# Design review: a minibinder against a YokE-like PH domain protein

The target is a bacterial YokE-like PH domain-containing protein, possibly a single domain of it.

Target sequence: MGLFGKKKEAKEQKPIEEVMAQNVFGKTLLPGEKIDYCIQGKGQAEKLVFSTAVLAVTEKRCLYFEQDGSQSKTETLMYDKIVAISQNTGFEKKMGNYIGVTITTADGKDRVVRCVSNEANQAKVNEIIFVIESRR

The binder is a helical minibinder of 64 residues.

Starting sequence: GLSEEELKRLAERRLRPKLDEKARDYEATTDPEKHRALVKSIRVLGKMFGNDALAEQYVRRVQQ

Predicted starting complex, target first:
């Protein structure tokens, strides 16, 4: 049998995005609640290139963070309050081609995370949309 | 998998280019409102990546 060709080492790698989402949302998580998926990018504040948004997905809910200028907010989005989720694509002068996810809740408000359009981010957006759809 | 130390190093490697961009944006404007928003962005990024010390170094650098 090879050097390490066995069932996997118990120390699973954590993606950097999950570590970032833990740093942003960790105190908000319930005991035992784990972030399954996350995506970081820009929010809707298009005229401010320093907008930052993070969406995290757990078994119980979604968590959304956005910094817009000097203000920031953190929101809990319960699955039964999500009425739509969509993929966005487009072009923005400073970001270039982008892909993103938009979540619409029952109050009609949208939450947006946009990131550079590439293969890795496309896959991440696809997975997040699939998971949220399956849980809402 | 990756150790806690390795994750910190990877996080720092991803953080530095983002902070460099914010510092360039800071230097490219004289608008005080944009400066305040950029300082906040630098600090938010530091928190996200678990490296407040590096973020504060960048804040000091741009405000010198």
């Amino acid at each position: 049998m090879g050097l390490f060709g066995k069932k996997k080492e118990a120390k699973e790698q954590k993606p950097i995005e999950e570590v970032m989402a833990q740093n942003v949302f960790g105190k908000t998580l319930l005991p035992g609640e784990k972030i399954d998926y996350c995506i970081q990018g820009k929010g809707q504040a298009e005229k401010l290139v320093f907008s930052t948004a993070v969406l995290a997905v757990t078994e119980k809910r979604c968590l959304y963070f956005e910094q817009d200028g000097s203000q920031s907010k953190t929101e809990t989005l319960m699955y039964d309050k999500i009425v739509a989720i969509s993929q966005n694509t487009g072009f923005e002068k400073k970001m270039g081609n982008y892909i993103g996810v938009t979540i619409t809740t029952a109050d009609g408000k949208d939450r947006v995370v946009r990131c550079v359009s590439n293969e890795a981010n496309q896959a991440k957006v696809n997975e997040i949309i699939f998971v949220i759809e399956s849980r809402r | 998998g990756l150790s806690e130390e390795e994750l910190k190093r990877l996080a720092e490697r991803r953080l530095r280019p983002k902070l460099d961009e914010k510092a360039r944006d800071y230097e490219a404007t004289t608008d005080p409102e944009k400066h305040r928003a950029l300082v906040k962005s630098i600090r938010v990024l530091g928190k996200m990546f678990g490296n407040d010390a590096l973020a504060e170094q960048y804040v000091r650098r741009v405000q010198q």

The site combines a helical stretch of the target (including Ile16, Val19, Met20, Asn23 and Val24), a strand surface (Thr52, Phe65, Gln67 and Ser72) and loops carrying Phe50 and Ser70. All structures here are computer models, and every binding outcome is predicted from them rather than measured. Each mutant alters one binder residue in the current lead, initially the starting design.

## V44N

I'd call V44N a predicted loser for binding. In the binder's second helix, Val44 rests against target Phe65 and Gln67. Asparagine yields no reliable bound arrangement, perhaps because a polar amide is poorly suited to covering an aromatic ring.

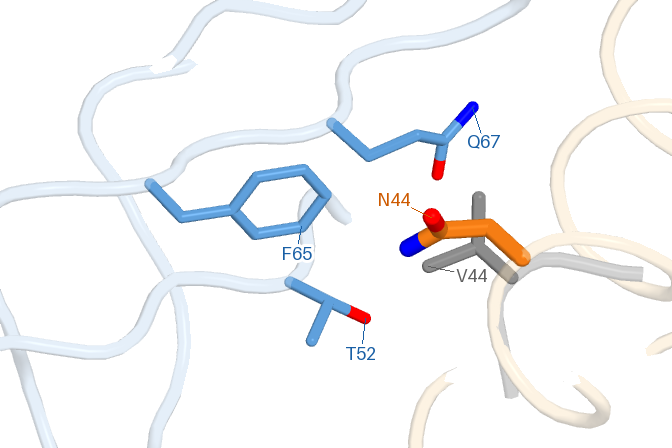
V44N near target Thr52, Phe65 and Gln67, with the old side chain gray, the new one orange and target residues blue. Throughout, dashed lines are the polar contacts of just the one model drawn; a bond that most other predictions lack is treated as absent in the text.

## K18H

Relative to the current lead, K18H is predicted to bind about the same. Lys18, in the first helix, only grazes target Gln40, and histidine finds no steady partner, so there seems little to lose.

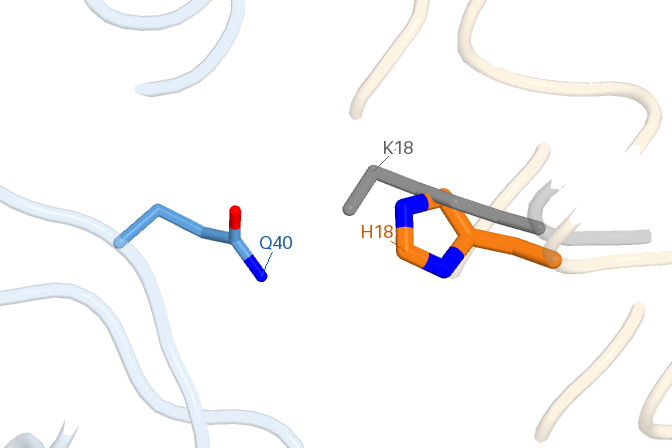
K18H beside target Gln40.

## R36L

R36L is computed to be affinity-neutral. Arg36, in the second helix, brushes target Ser70, whereas leucine makes no lasting contact. Binder Met48 picks up target Met20, with no evident benefit.

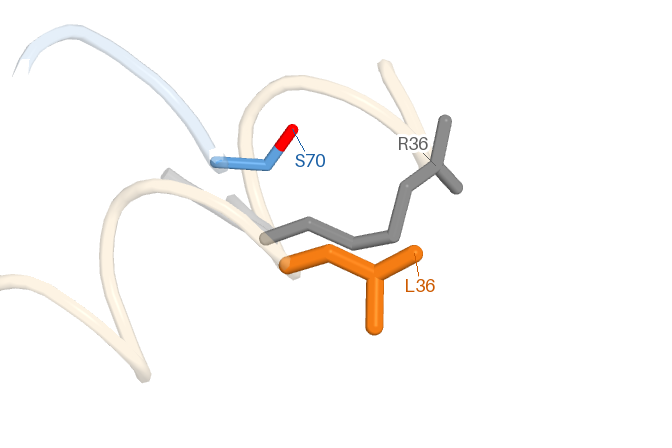
R36L beside target Ser70.

## S41A

Carrying S41A, the binder is essentially unchanged in predicted binding. Ser41, in the second helix, hydrogen-bonds to target Gln67, which alanine hardly reaches. Elsewhere, binder Met48 gains target Met20 and binder Arg14 loses target Ile16. The hydrogen bond appears dispensable, perhaps because water can replace it.

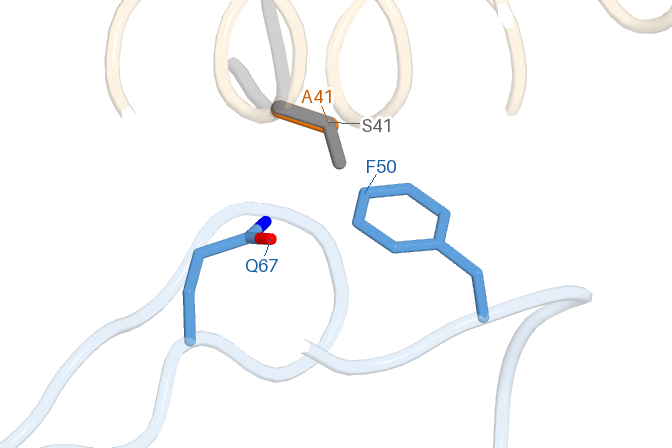
S41A with target Phe50 and Gln67.

## L45H

With L45H, modelled association is favored over the current lead, and the mutation is carried forward. Leu45, in the second helix, has no steady target contact, and histidine only skims target Thr52. The benefit may be indirect: binder Lys40 gains a hydrogen bond to target Ser72, and binder Met48 trades target Val54 for Met20, although binder Ser41 loses its bond to target Gln67.

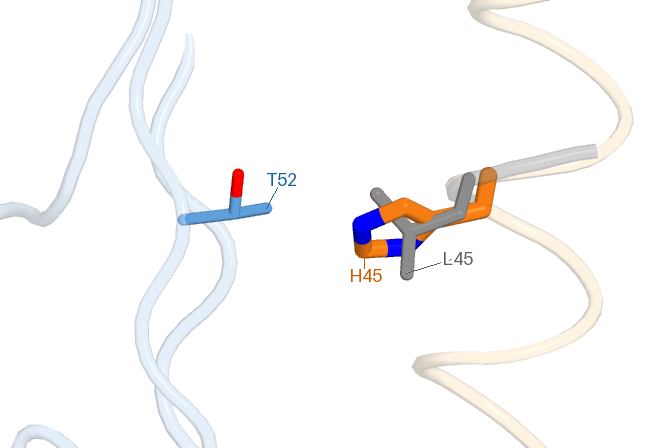
L45H beside target Thr52.

## V44L

I'd expect V44L to lose ground in binding. Leucine keeps valine's contacts with target Phe65 and Gln67 and adds Thr52, but binder Lys40 loses target Gln67 and its hydrogen bond to Ser72. The extra bulk may displace neighboring contacts, and a new salt bridge from binder Asp25 to target Lys94 apparently fails to compensate.

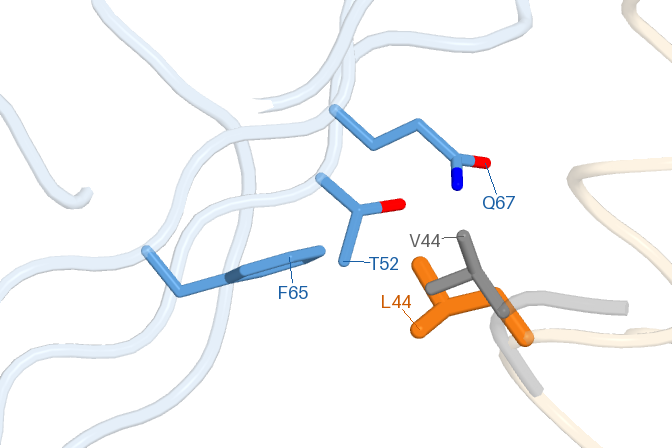
V44L with target Thr52, Phe65 and Gln67.

## K47M

Relative to the current lead, K47M is predicted to bind far better, and it is kept alongside L45H. Lys47, in the second helix, scarcely meets target Asn23 and Val24, whereas methionine settles against Val24 and Phe65. A flexible, uncharged side chain probably suits this nonpolar patch between helix and strand, covering it without the cost of stripping water from a charge.

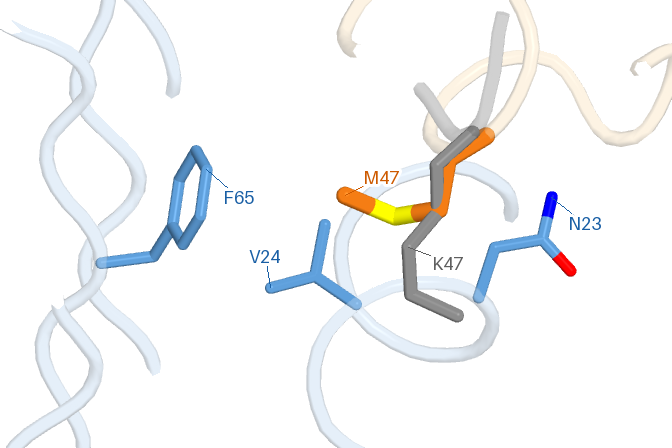
K47M with target Asn23, Val24 and Phe65.

## A11L

A11L is predicted to be affinity-enhancing and joins the current lead. Ala11, in the first helix, just reaches target Ile16, while leucine lies against both Ile16 and Val19, plausibly burying more hydrophobic surface. Binder Arg14 also exchanges a hydrogen bond to the target's Glu9 backbone for one to Gln13, and gains contact with Ile16.

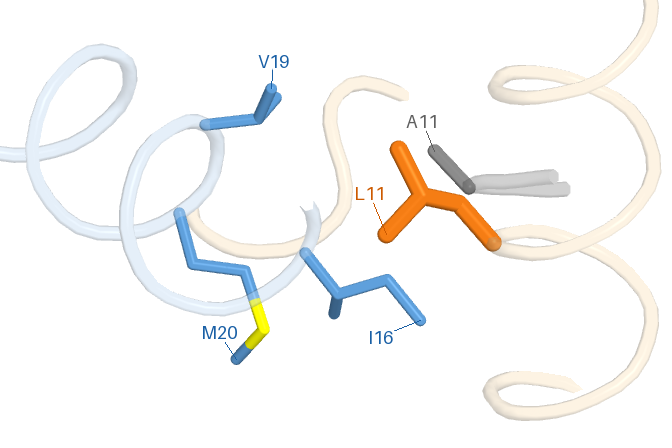
A11L with target Ile16, Val19 and Met20.

## F49D

Carrying F49D, the binder is impaired in predicted binding. Phe49, ending the second helix, covers target Met20, while aspartate merely brushes Asn23. Binder Met48 gains target Gln40, and binder Lys34 loses target Phe50. Replacing a nonpolar contact with a charge is the likely cost.

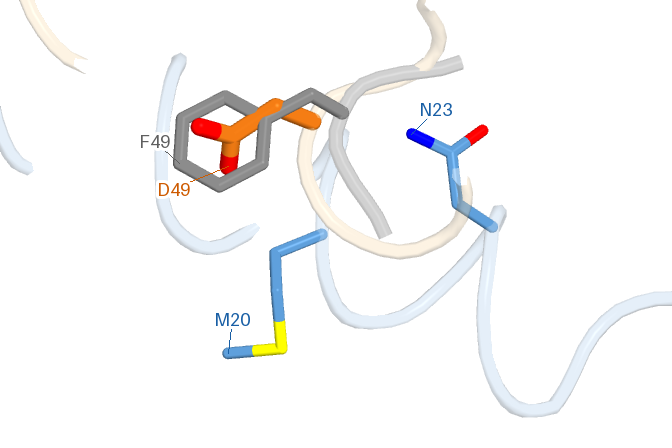
F49D with target Met20 and Asn23.

## K34R

For the K34R mutant, computed association is on par with the current lead. Lys34, in the second helix, leans on target Phe50, and arginine touches it more lightly. A new salt bridge between binder Glu33 and target Lys47 may offset that.

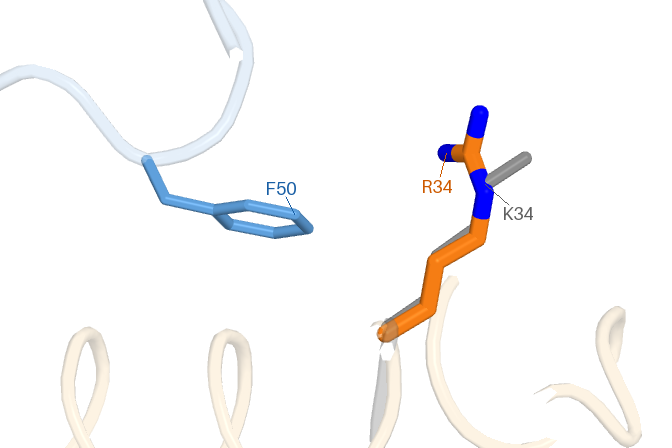
K34R beside target Phe50.

## R36V

I'd call R36V a predicted loss for binding. Arginine and valine both just graze target Ser70, so the contacts don't explain it. Leucine is tolerated here in the starting design, which suggests that valine's lower helix propensity could matter.

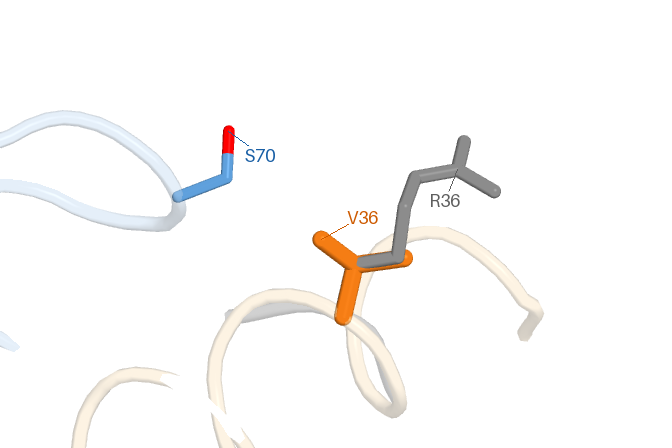
R36V beside target Ser70.

## M48T

Against the current lead, M48T is expected to bind far worse. Met48, in the second helix, nestles among target Met20, Val24 and Thr52, and its backbone hydrogen-bonds to target Asn23. Threonine retains that bond and the Val24 contact but loses Met20 and Thr52, apparently being too short to span the pocket.

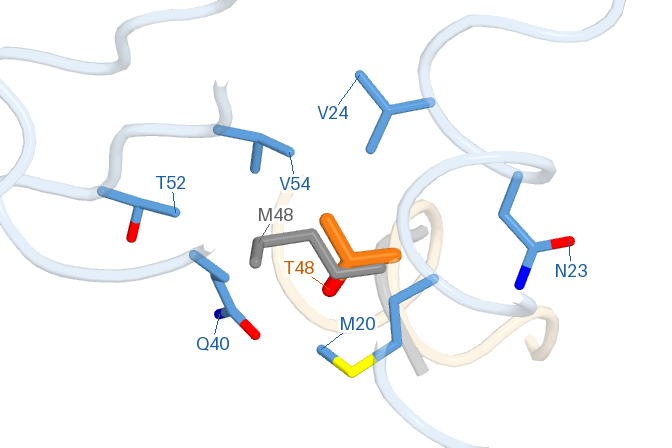
M48T with target Met20, Asn23, Val24, Gln40, Thr52 and Val54.

## L38A

Carrying L38A, the binder shows about the same modelled binding. Alanine preserves this second-helix position's contact with target Phe50. Binder Asp25 also reaches that ring, while binder Lys22 and Glu33 gain hydrogen bonds to the target's Val49 backbone and Ser70, respectively. These adjustments may make up for the smaller side chain.

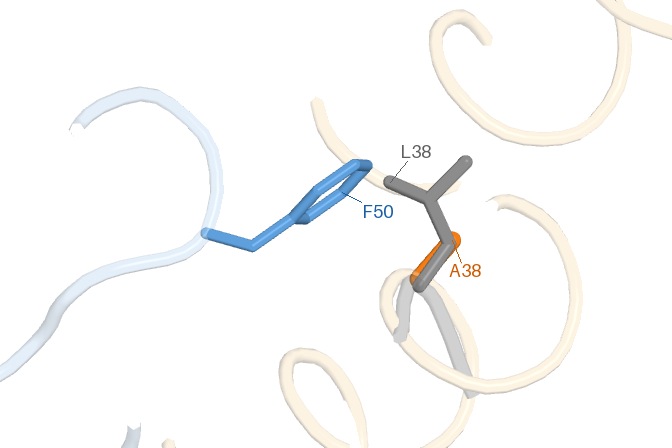
L38A beside target Phe50.

## M48H

With M48H, predicted association is strongly disfavored relative to the current lead. No dependable bound structure emerges. A rigid, polar ring presumably cannot reproduce methionine's fit among target Met20, Val24 and Thr52.

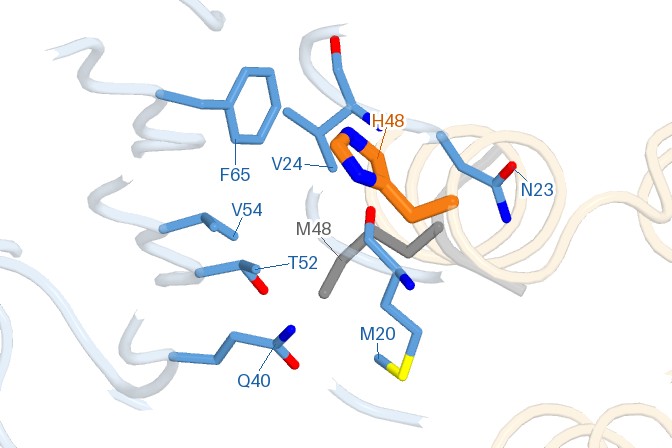
M48H laid onto the earlier design's pose, with target residues including Met20, Val24, Thr52 and Phe65.

## M48D

I'd call M48D a heavy loser in predicted binding. The mutant cannot be placed on the target with confidence. Aspartate would probably forfeit methionine's reach while putting a charge against nonpolar target Met20 and Val24.

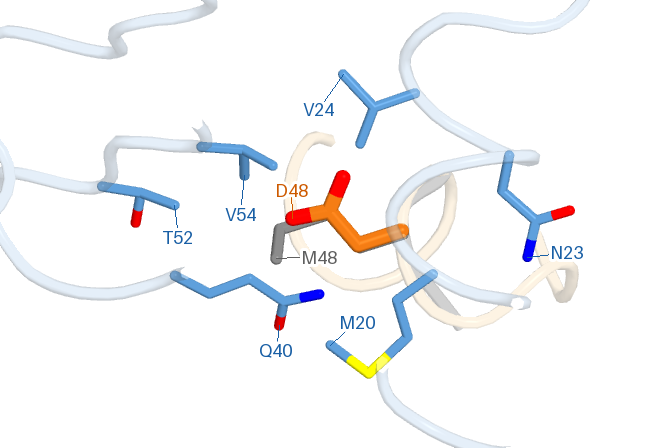
M48D overlaid on the earlier design's pose, near target Met20, Asn23, Val24 and Thr52.

## L2E

Relative to the current lead, L2E is expected to bind much the same. Leu2, in the binder's N-terminal loop, lies against target Glu12, and glutamate has no stable contact. This peripheral interaction seems to contribute little.

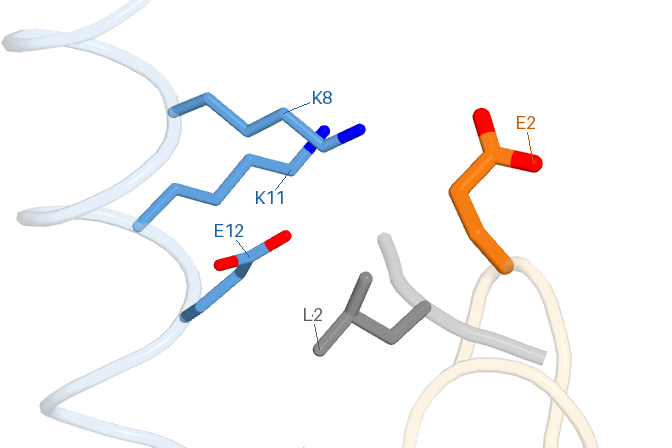
L2E with target Lys8, Lys11 and Glu12.

## V44E

V44E is computed to be strongly affinity-reducing. In the current lead, valine contacts target Thr52, Phe65 and Gln67. Glutamate keeps only Gln67 and adds a hydrogen bond to target Ser72, while binder Lys40 loses its own bond there.

Binder Met47 also shifts from target Phe65 to Asn23, and binder Lys34 leaves target Phe50. Lost nonpolar packing probably outweighs the new polar contacts, which include a salt bridge from binder Arg13 to target Glu12.

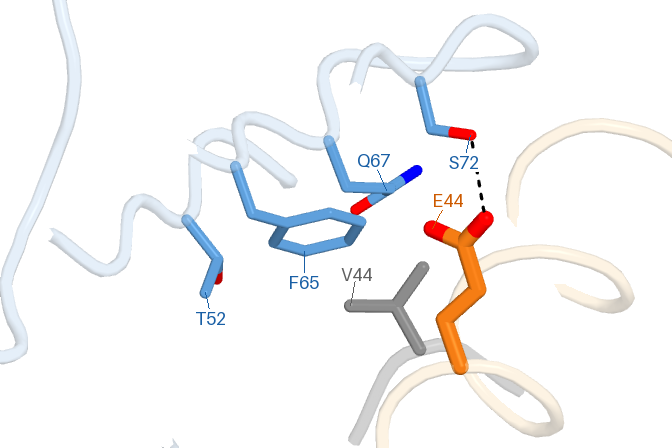
V44E with target Thr52, Phe65, Gln67 and Ser72.

## M48S

Carrying M48S, the binder is severely impaired in predicted binding. Its placement on the target is uncertain, but small, polar serine would likely leave methionine's space among target Met20, Val24 and Thr52 unfilled.

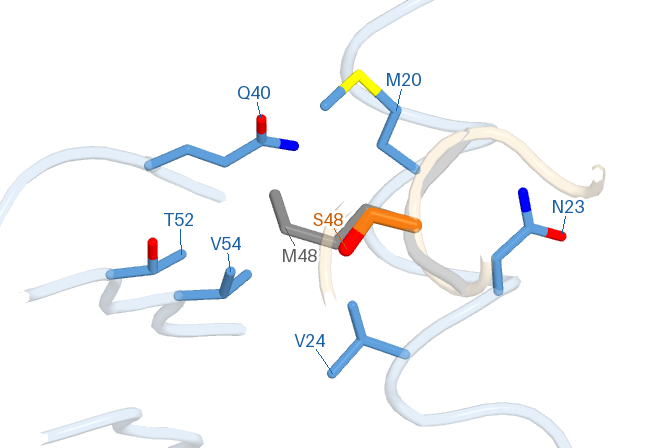
M48S superimposed on the earlier design's pose, near target Met20, Asn23, Val24 and Thr52.

## G50T

For the G50T mutant, modelled association is disfavored relative to the current lead. Gly50, in the loop after the second helix, lightly touches target Asn23, and threonine hydrogen-bonds to it. The backbone of binder Met47 gains a bond to the same residue, binder His45 settles against target Thr52, and binder Asp25 forms a salt bridge with target Lys94.

However, binder Ala37 and Met47 lose target Phe50 and Phe65, respectively. Those aromatic contacts may matter more than the additions, or the loop may need a backbone shape that glycine adopts more easily.

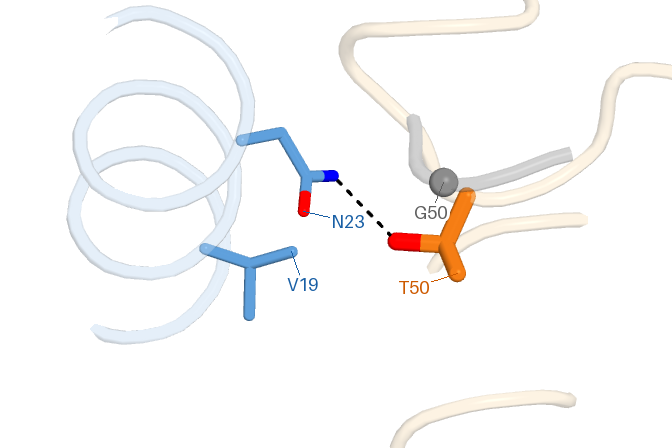
G50T with target Val19 and Asn23.

## The design carrying A11L, L45H and K47M

The best design in the series carries A11L, L45H and K47M. It is predicted to bind far better than the starting design, and its interface is modelled with confidence.

Final sequence: GLSEEELKRLLERRLRPKLDEKARDYEATTDPEKHRALVKSIRVHGMMFGNDALAEQYVRRVQQ

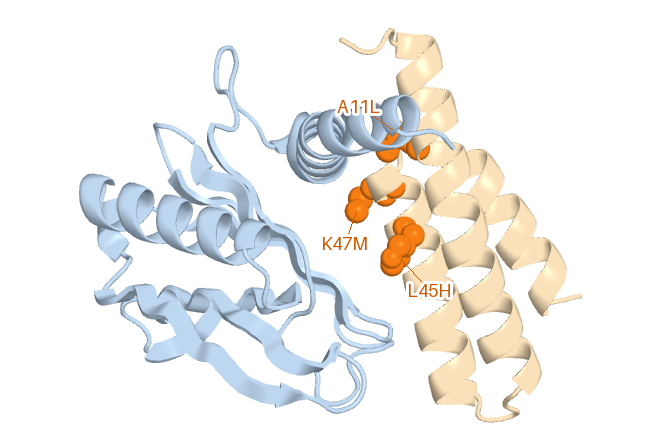
The final complex, with the target pale blue, the binder pale orange and side chains that differ from the start as orange spheres.

## What this target wants

The predictions favor well-fitted nonpolar side chains over the target's Met20, Val24, Thr52 and Phe65. On the binder, that means long, flexible methionines at 47 and 48, compact valine at 44, where even leucine does worse, and a hydrophobic residue such as phenylalanine at 49. They also favor leucine at 11 against target Ile16 and Val19, histidine at 45, perhaps indirectly, and glycine over threonine at 50.

Binder positions 2, 18, 34, 38 and 41 tolerate the one substitution tried at each, while 36 accepts leucine but, in a later background, not valine. The predictions argue most firmly against shorter or polar replacements at 48 and against negative charge at 44, 48 or 49. An added hydrogen bond or salt bridge is a poor trade when it comes with disturbed packing in this central patch.